# Nanobody substitutions against an Escherichia coli TonB-dependent receptor

Target receptor sequence, possibly a single domain: NLELRAAFAQGYVFPTLSQLFMQTSAGGSVTYGNPDLKAEHSNNFELGARYNGNQWLIDSAVYYSEAKDYIASLICDGSIVCNGNTNSSRSSYYYYDNIDRAKAWGLEISAEYNGWVFSPYISGNLIRRQYETSTLKTTNTG

Starting nanobody: QVQLVESGGGLVQPGRSLRLSCAASGYTLSIRKMAWYRQAPGKQRELVASIGGLGDTNYADSVKGRFTISRDNGKNTVYLQMNSLKPEDTAVYYCNVEFRGYWGQGTQVTVSS

Co-folded model of the target and the binder:
């Protein structure tokens, strides 16, 4: 019994109210919100096949994902979002912004055998990721 | 449409426990590598735990021994049991299907006395 599938779906992550509107302080650092944040979103495509036999279940898929507008904490560079602040040896200033565009594709394969007292199972994934960025911004590593 | 919905967050005192759930609709989670991420105020989103199709788990060093990721394929749901919570665990927690761009909206966990 062989089934084929094709799917397209979008994923979203919305900025939190804190990321949009709040200035937060912790441990000698200040993080500024950014009301201009956009939701992270992705476009996701998948083609797959599933074989369901008497003793075997085999599933395979080829997939492609592109994602953009990842919401990240960045080191302040004196911009308006940062109220003109930049980092110093004693003060750390950060802000949220949308960065990075990433593409990924890959192959996923799994197999399960149900002919024994237990059902052994294997799976594997091959993935290739490609990152794109057009920003000179520095991300918060800490 | 593919939708991941996290639940189980809240405000708790240090030392207490919470169990987060991530229920999927429009997408079957079985055999997929699933993950929980978190983003604390001012920090980058970081991996907390992942669980693969073989049930193999991986944890961030900061949560090893305290958090347990699990799955129930019959309910199309992934769980994160969080024990011995600390103020440092305060964050928005997100569920993700690894290698896909499917994320939940997040659930807030606040650990404060």
């Amino acid at each position: 019994n062989l089934e084929l599938r094709a799917a397209f779906a979008q994923g979203y992550v919305f900025p939190t109210l804190s990321q949009l509107f709040m200035q937060t302080s912790a441990g000698g650092s200040v993080t500024y919100g950014n009301p201009d944040l956009k939701a992270e979103h992705s476009n996701n495509f998948e083609l797959g096949a599933r074989y369901n036999g008497n003793q075997w279940l085999i599933d395979s898929a080829v997939y492609y994902s592109e994602a953009k507008d990842y919401i990240a904490s960045l080191i302040c560079d004196g911009s308006i979002v940062c109220n003109g602040n930049t980092n110093s040896s004693r003060s750390s200033y950060y802000y949220y912004d949308n960065i990075d565009r990433a593409k990924a594709w890959g192959l996923e394969i799994s197999a399960e055998y149900n002919g024994w007292v237990f059902s052994p199972y294997i799976s594997g994934n091959l993935i290739r990721r490609q990152y794109e960025t057009s920003t000179l911004k520095t991300t918060n590593t800490g | 449409q593919v939708q991941l919905v996290e639940s189980g967050g809240g405000l708790v005192q240090p030392g207490r426990s919470l169990r987060l759930s991530c229920a999927a609709s429009g997408y079957t989670l079985s055999i997929r590598k699933m993950a929980w991420y978190r983003q604390a105020p001012g920090k980058q989103r970081e991996l907390v735990a992942s669980i693969g199709g073989l049930g193999d788990t991986n944890y961030a060093d900061s949560v090893k021994g305290r958090f347990t990721i699990s799955r129930d394929n019959g309910k199309n749901t992934v769980y994160l049991q969080m024990n011995s919570l600390k103020p440092e665990d305060t964050a928005v927690y997100y569920c993700n299907v690894e290698f896909r761009g499917y994320w939940g909206q997040g659930t807030q966990v606040t650990v404060s006395s």

The site lies mostly on the target's β-strands. Binder Arg32 and Arg100 pair with target Glu46 and Glu108, CDR3 rests against target Asn44 and Tyr63, and the framework reaches target Val13, Gln19, Glu40 and Ser73. Numbering is sequential along each chain. All structures and binding effects here are computed, not measured.

Each mutant is made from and compared with the baseline, the best design so far.

## S30R+L54Y+G101D

In the starting nanobody, Ser30 grazes target Arg50, Leu54 lies on target Tyr121, and the Gly101 backbone hydrogen-bonds to target Ser42 and Asn44. Computed binding goes down sharply. No reliable pose emerges, and with all three CDRs changed, the cause is unresolved.

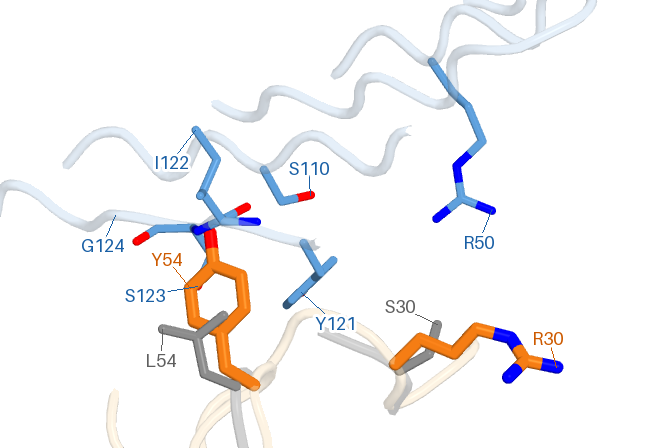
L54Y and S30R near target Arg50 and Tyr121, with old side chains gray, new ones orange and target residues blue. Only one of the repeated predictions is pictured each time, with dashes for its possible hydrogen bonds; the text counts only contacts that most of the models share.

## S30A+G53F

Binder Ser30 and Gly53 only brush target Arg50 and Tyr121, respectively. Replacing them leaves predicted binding about level, and the baseline stands. Neither new residue makes a lasting contact, which may explain the indifference.

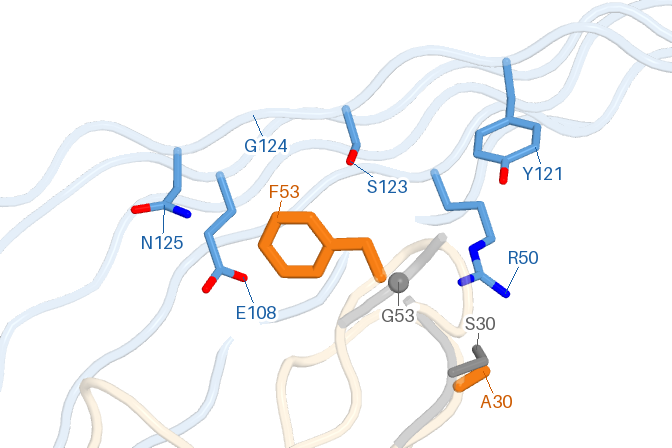
G53F and S30A with target Arg50 and Tyr121.

## I31V+R32G+L54I

In CDR1, Ile31 touches target Asp59 and Arg32 holds its salt bridges; in CDR2, Leu54 meets target Tyr121. The substitutions are predicted to impair binding. The pose is uncertain; glycine may loosen CDR1, but its effect is not isolated.

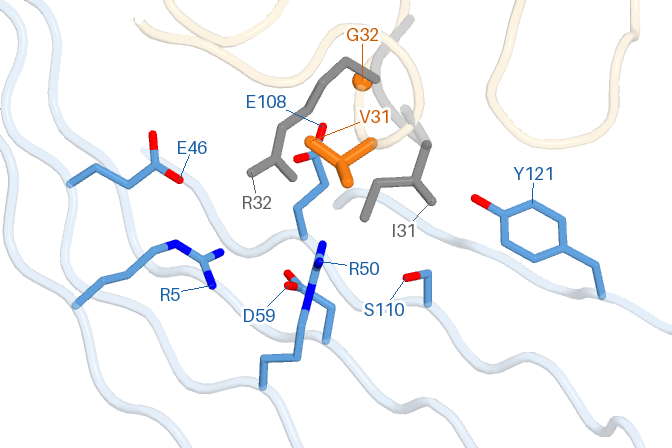
I31V and R32G with target Glu46, Asp59 and Glu108.

## I31M+G53I+Y102F

Binder Ile31 contacts target Asp59, Gly53 skims target Tyr121, and CDR3's Tyr102 lies against target Ala9 and Asn44. The modelled interaction hardly changes, so nothing is kept. Methionine extends to target Arg50 and Leu57, while binder Arg32 loses its bridge to target Glu108. Phenylalanine retains tyrosine's contacts, suggesting the hydroxyl is dispensable here.

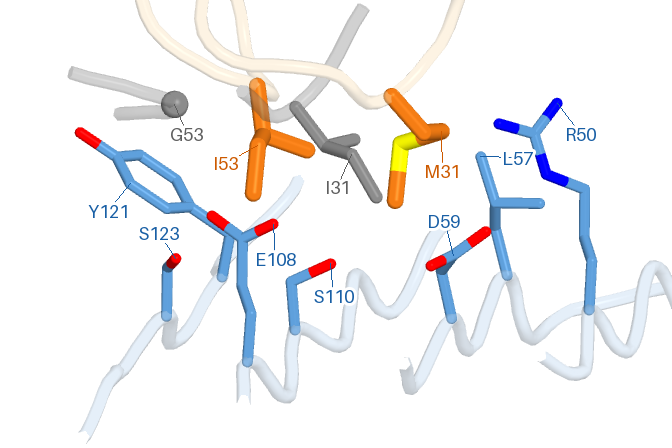
I31M and G53I with target Arg50, Leu57, Asp59 and Ser110.

## E98S+R100L+G101F

Within CDR3, Glu98 has no stable partner, Arg100 engages target Glu46, Glu108 and Tyr63, and Gly101 contributes backbone hydrogen bonds. Computed binding goes up, and this mutant becomes the baseline.

The pose shifts. Binder Phe101 settles against target Ser65, Ala67, Tyr70, Ala102, Lys103, Ala104 and Tyr131, its backbone bonding to target Ser42 and Ser65. Binder Leu100 meets target Asn44, Tyr63 and Ser65, while Ser98 just reaches that tyrosine. Burying a ring among alanines and tyrosines plausibly outweighs the lost salt bridges, though the substitutions share the credit.

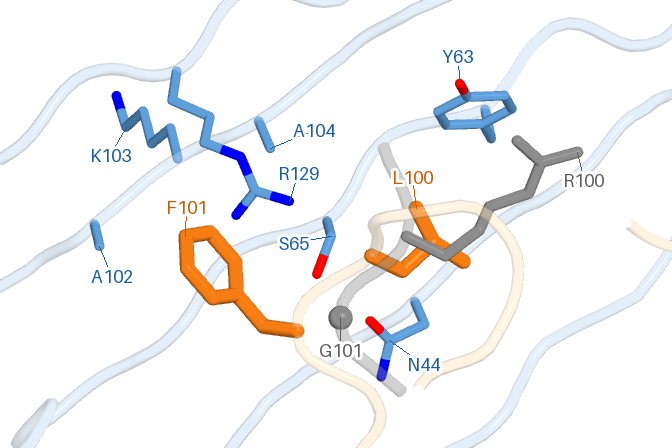
G101F and R100L with target Tyr63, Ser65 and Ala104.

## I31E+F99Y+F101Q

Binder Ile31 now touches target Arg5 and Arg50, Phe99 meets target Ile127 and Arg129, and Phe101 occupies its new patch. This combination is computed to be highly unfavorable. It yields no dependable pose, but polar glutamine would probably cover that patch poorly.

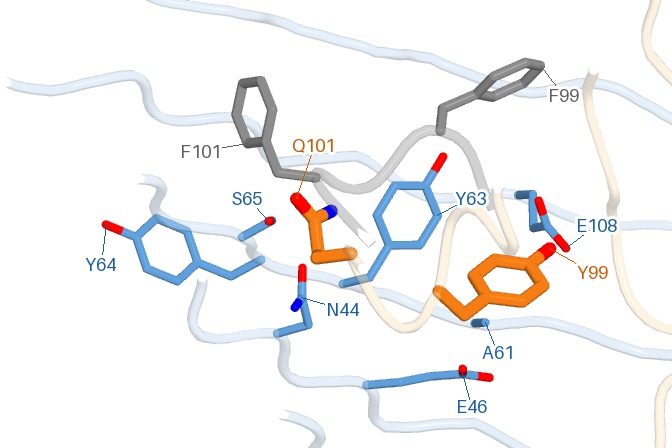
F101Q and F99Y with target Tyr63, Ser65 and Glu108.

## F99W+L100Y+Y102F

Along CDR3, Phe99 leans on target Ile127, Leu100 on target Asn44, Tyr63 and Ser65, and Tyr102 on target Ala9 through Gly11 and Asn44. The modelled interaction gets much weaker. The binder cannot be placed reliably; larger rings at 99 and 100 may crowd the loop, whereas Y102F is tolerated in an earlier mutant.

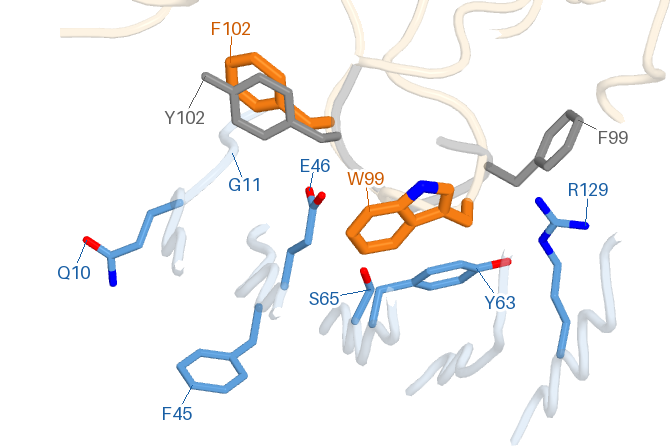
F99W and Y102F with target Gln10, Tyr63 and Arg129.

## L54V+L100F+F101L

Binder Leu54 contacts target Leu57, Ser110 and Ala111, while Leu100 and Phe101, both beside target Ser65, trade side chains. Computed binding goes down. Valine moves to target Glu112 and Tyr121, and the relocated ring reaches target Phe45 and Glu46. Binder Leu101 misses target Tyr70 and Tyr131, suggesting the ring is more useful at 101.

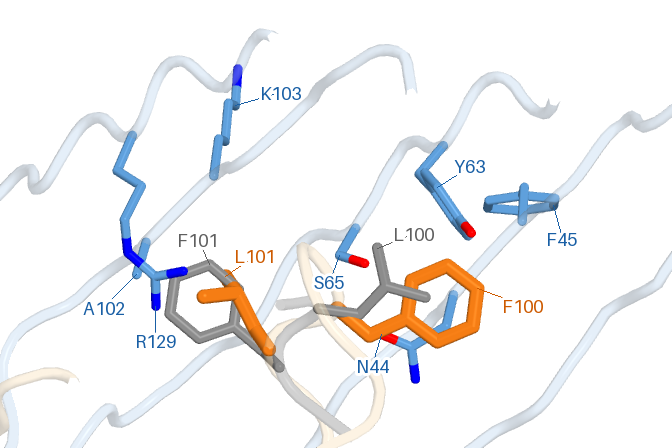
F101L and L100F with target Phe45, Tyr63 and Ser65.

## F99Y+Y102V

Binder Phe99 touches target Ile127 and bonds through its backbone to target Arg129; binder Tyr102 covers target Ala9 through Gly11. The pair is predicted to impair binding severely. No trustworthy pose remains to show why, though valine may be too small, or the added hydroxyl costly to bury.

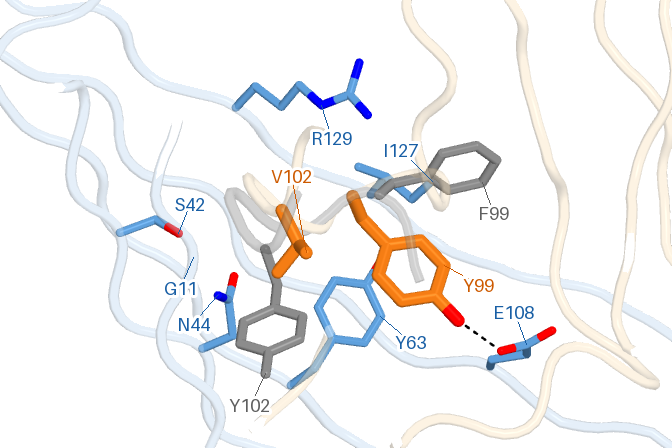
F99Y and Y102V with target Gly11, Asn44 and Ile127.

## K33N+D56R+Y102W

CDR1's Lys33 lies against target Glu108, CDR2's Asp56 touches target Tyr121 and hydrogen-bonds to target Ser123, and CDR3's Tyr102 sits by target Ala9 and Asn44. The modelled interaction gets stronger, and all three substitutions carry forward.

Asparagine hydrogen-bonds to target Glu108, while arginine keeps only the tyrosine contact. Tryptophan reaches target Glu46 and adds a backbone bond to target Asn44. The broader ring and new hydrogen bonds may both contribute.

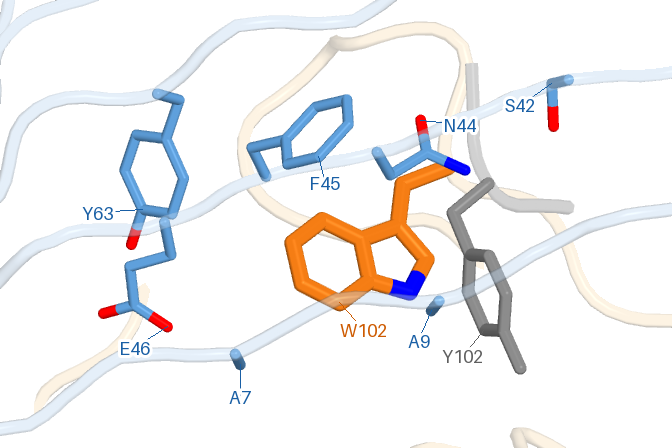
Y102W with target Ala9, Asn44 and Glu46.

## R32Y+S98P+W102Y

Binder Arg32 pairs with target Glu46, Asp59 and Glu108, Ser98 hydrogen-bonds to target Tyr63, and Trp102 engages target Asn44. Computed binding falls steeply, leaving no credible pose. Since earlier baselines accommodate tyrosine at 102, likelier causes are a ring at 32 or proline constraining CDR3.

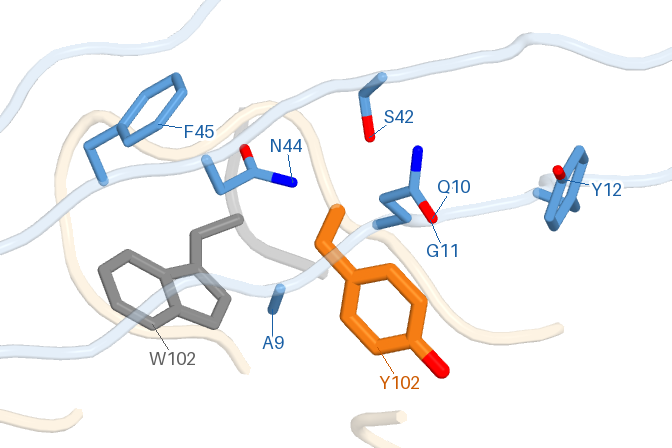
W102Y with target Ala9, Gln10 and Asn44.

## I31V+L54Q+R56A

Binder Ile31 touches target Arg50, Leu57 and Asp59, while Leu54 and Arg56 both lean on target Tyr121. The change is computed to be roughly neutral, and the baseline stays. Valine keeps only target Arg50, glutamine hydrogen-bonds to target Ser110, and alanine nearly loses contact. Binder Arg56 therefore seems dispensable.

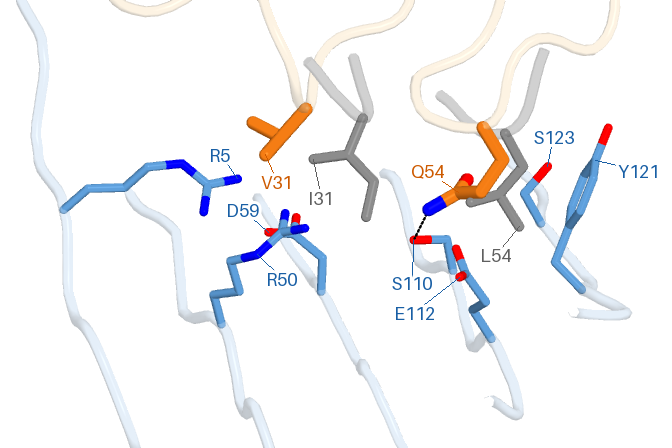
L54Q and I31V with target Arg50, Ser110 and Tyr121.

## L54N+F101G

Binder Leu54 meets target Ser110, Glu112 and Tyr121, and Phe101 fills the patch around target Ala104. These substitutions are computed to be strongly unfavorable. The pose is unresolved, but glycine gives up the ring's packing, probably costly now that the salt bridges of binder Arg100 are also gone.

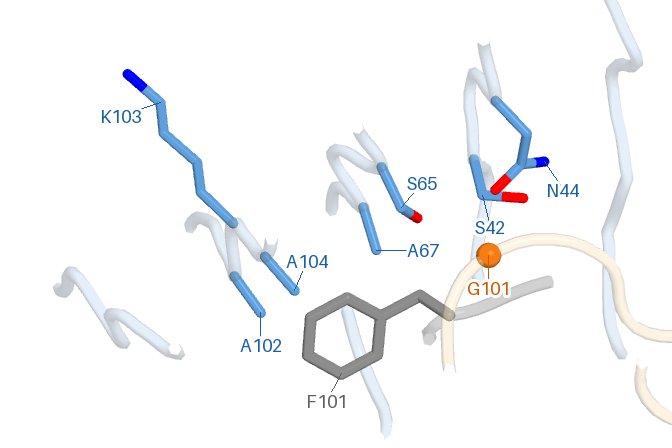
F101G with target Ser65, Ala67 and Ala104.

## R32Q+L54K

Binder Arg32 bridges to the target's acidic cluster but also sits near positively charged target Arg5. Binder Leu54 rests beside target Glu112. The mutant is predicted to improve binding and becomes the baseline.

Lysine forms a salt bridge with target Glu112 while still lying on target Tyr121. Glutamine only grazes target Glu46, Tyr63 and Glu108. The new charge pair, relief of repulsion, or both may offset the lost bridges.

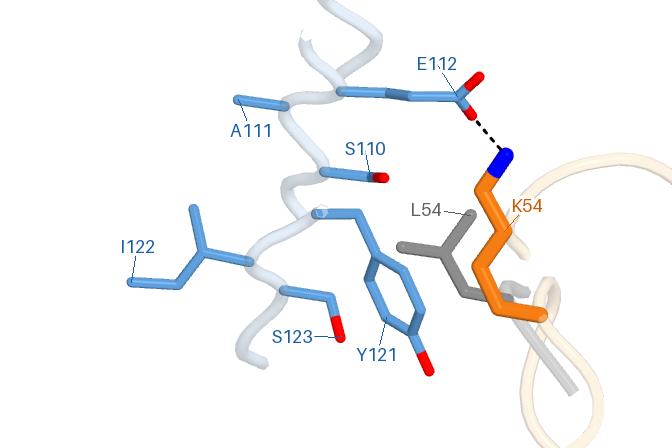
L54K with target Glu112 and Tyr121.

## I31Y+F101G+W102Y

Binder Ile31 contacts target Asp59, Ser60 and Glu108, Phe101 holds its patch, and Trp102 covers target Ala9 and Asn44. The modelled interaction becomes far weaker, with no convincing placement. This echoes the earlier F101G mutant, although neither isolates that substitution.

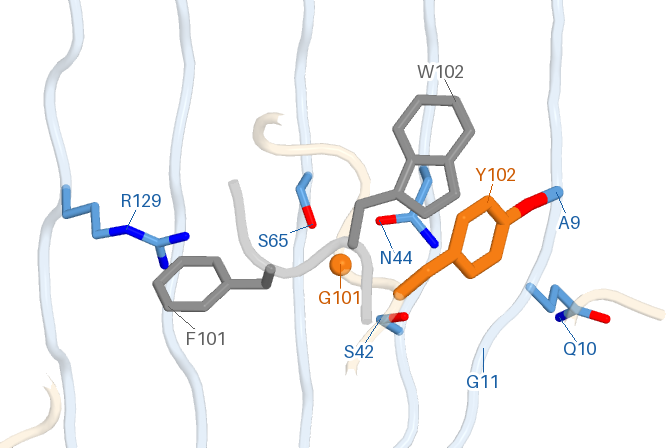
F101G and W102Y with target Ala9, Asn44 and Ser65.

## S30N+I31R+S98E

Binder Ser30 skims target Arg5, Arg50 and Asp59, and Ile31 lies on that aspartate. Binder Ser98 touches target Tyr63 and hydrogen-bonds to target Glu108. Computed binding goes down markedly.

Arginine pairs with target Asp59 but approaches target Arg5 and Arg50, while asparagine and glutamate find no steady partner. Like-charge repulsion plausibly acts at both binder positions 31 and 98.

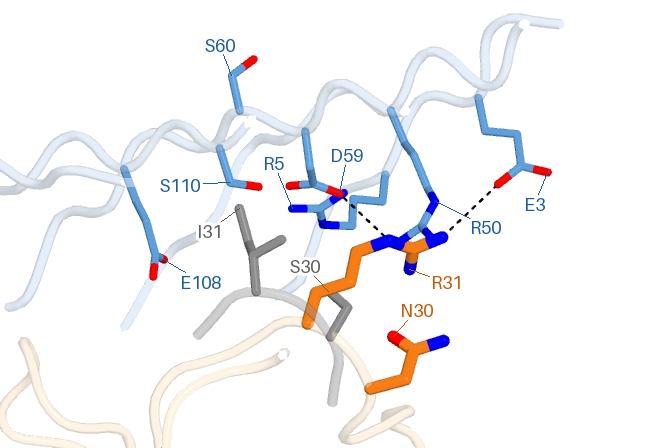
I31R and S30N with target Arg5, Arg50 and Asp59.

## R32Q+K33N+L54K+D56R+E98S+R100L+G101F+Y102W

The best design overall carries these substitutions. Its predicted binding is far stronger than the starting nanobody's, with moderate confidence in the interface.

Final sequence: QVQLVESGGGLVQPGRSLRLSCAASGYTLSIQNMAWYRQAPGKQRELVASIGGKGRTNYADSVKGRFTISRDNGKNTVYLQMNSLKPEDTAVYYCNVSFLFWWGQGTQVTVSS

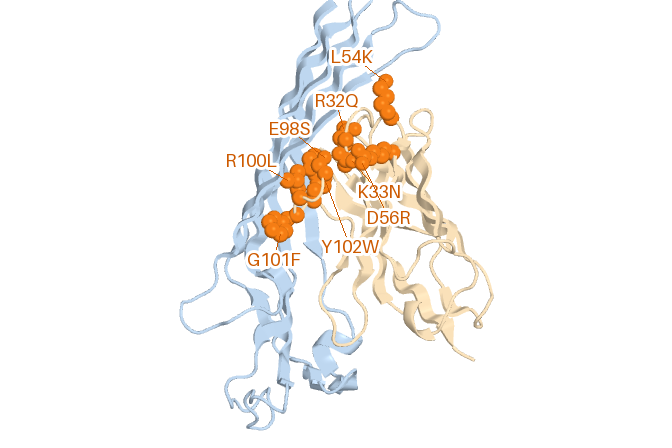
The whole final complex, with the target pale blue, the binder pale orange and substituted side chains as orange spheres.

The predictions favor a hydrophobic CDR3: Phe99, Leu100 against target Tyr63, Phe101 on the alanine and tyrosine patch, and Trp102 over target Ala9 and Asn44. Around it, they favor small, neutral hydrogen-bonding side chains at binder positions 33 and 98 facing target Glu108, and binder Lys54 facing target Glu112, together with glutamine at 32. Framework Gln39, Gln44, Arg45 and Trp103 extend the interface.

Because substitutions come in groups, each preference is an inference. The predictions argue against removing the binder's rings at 101 or 102, enlarging Phe99, or placing a ring at 100, a charge at 31, or proline or glutamate at 98.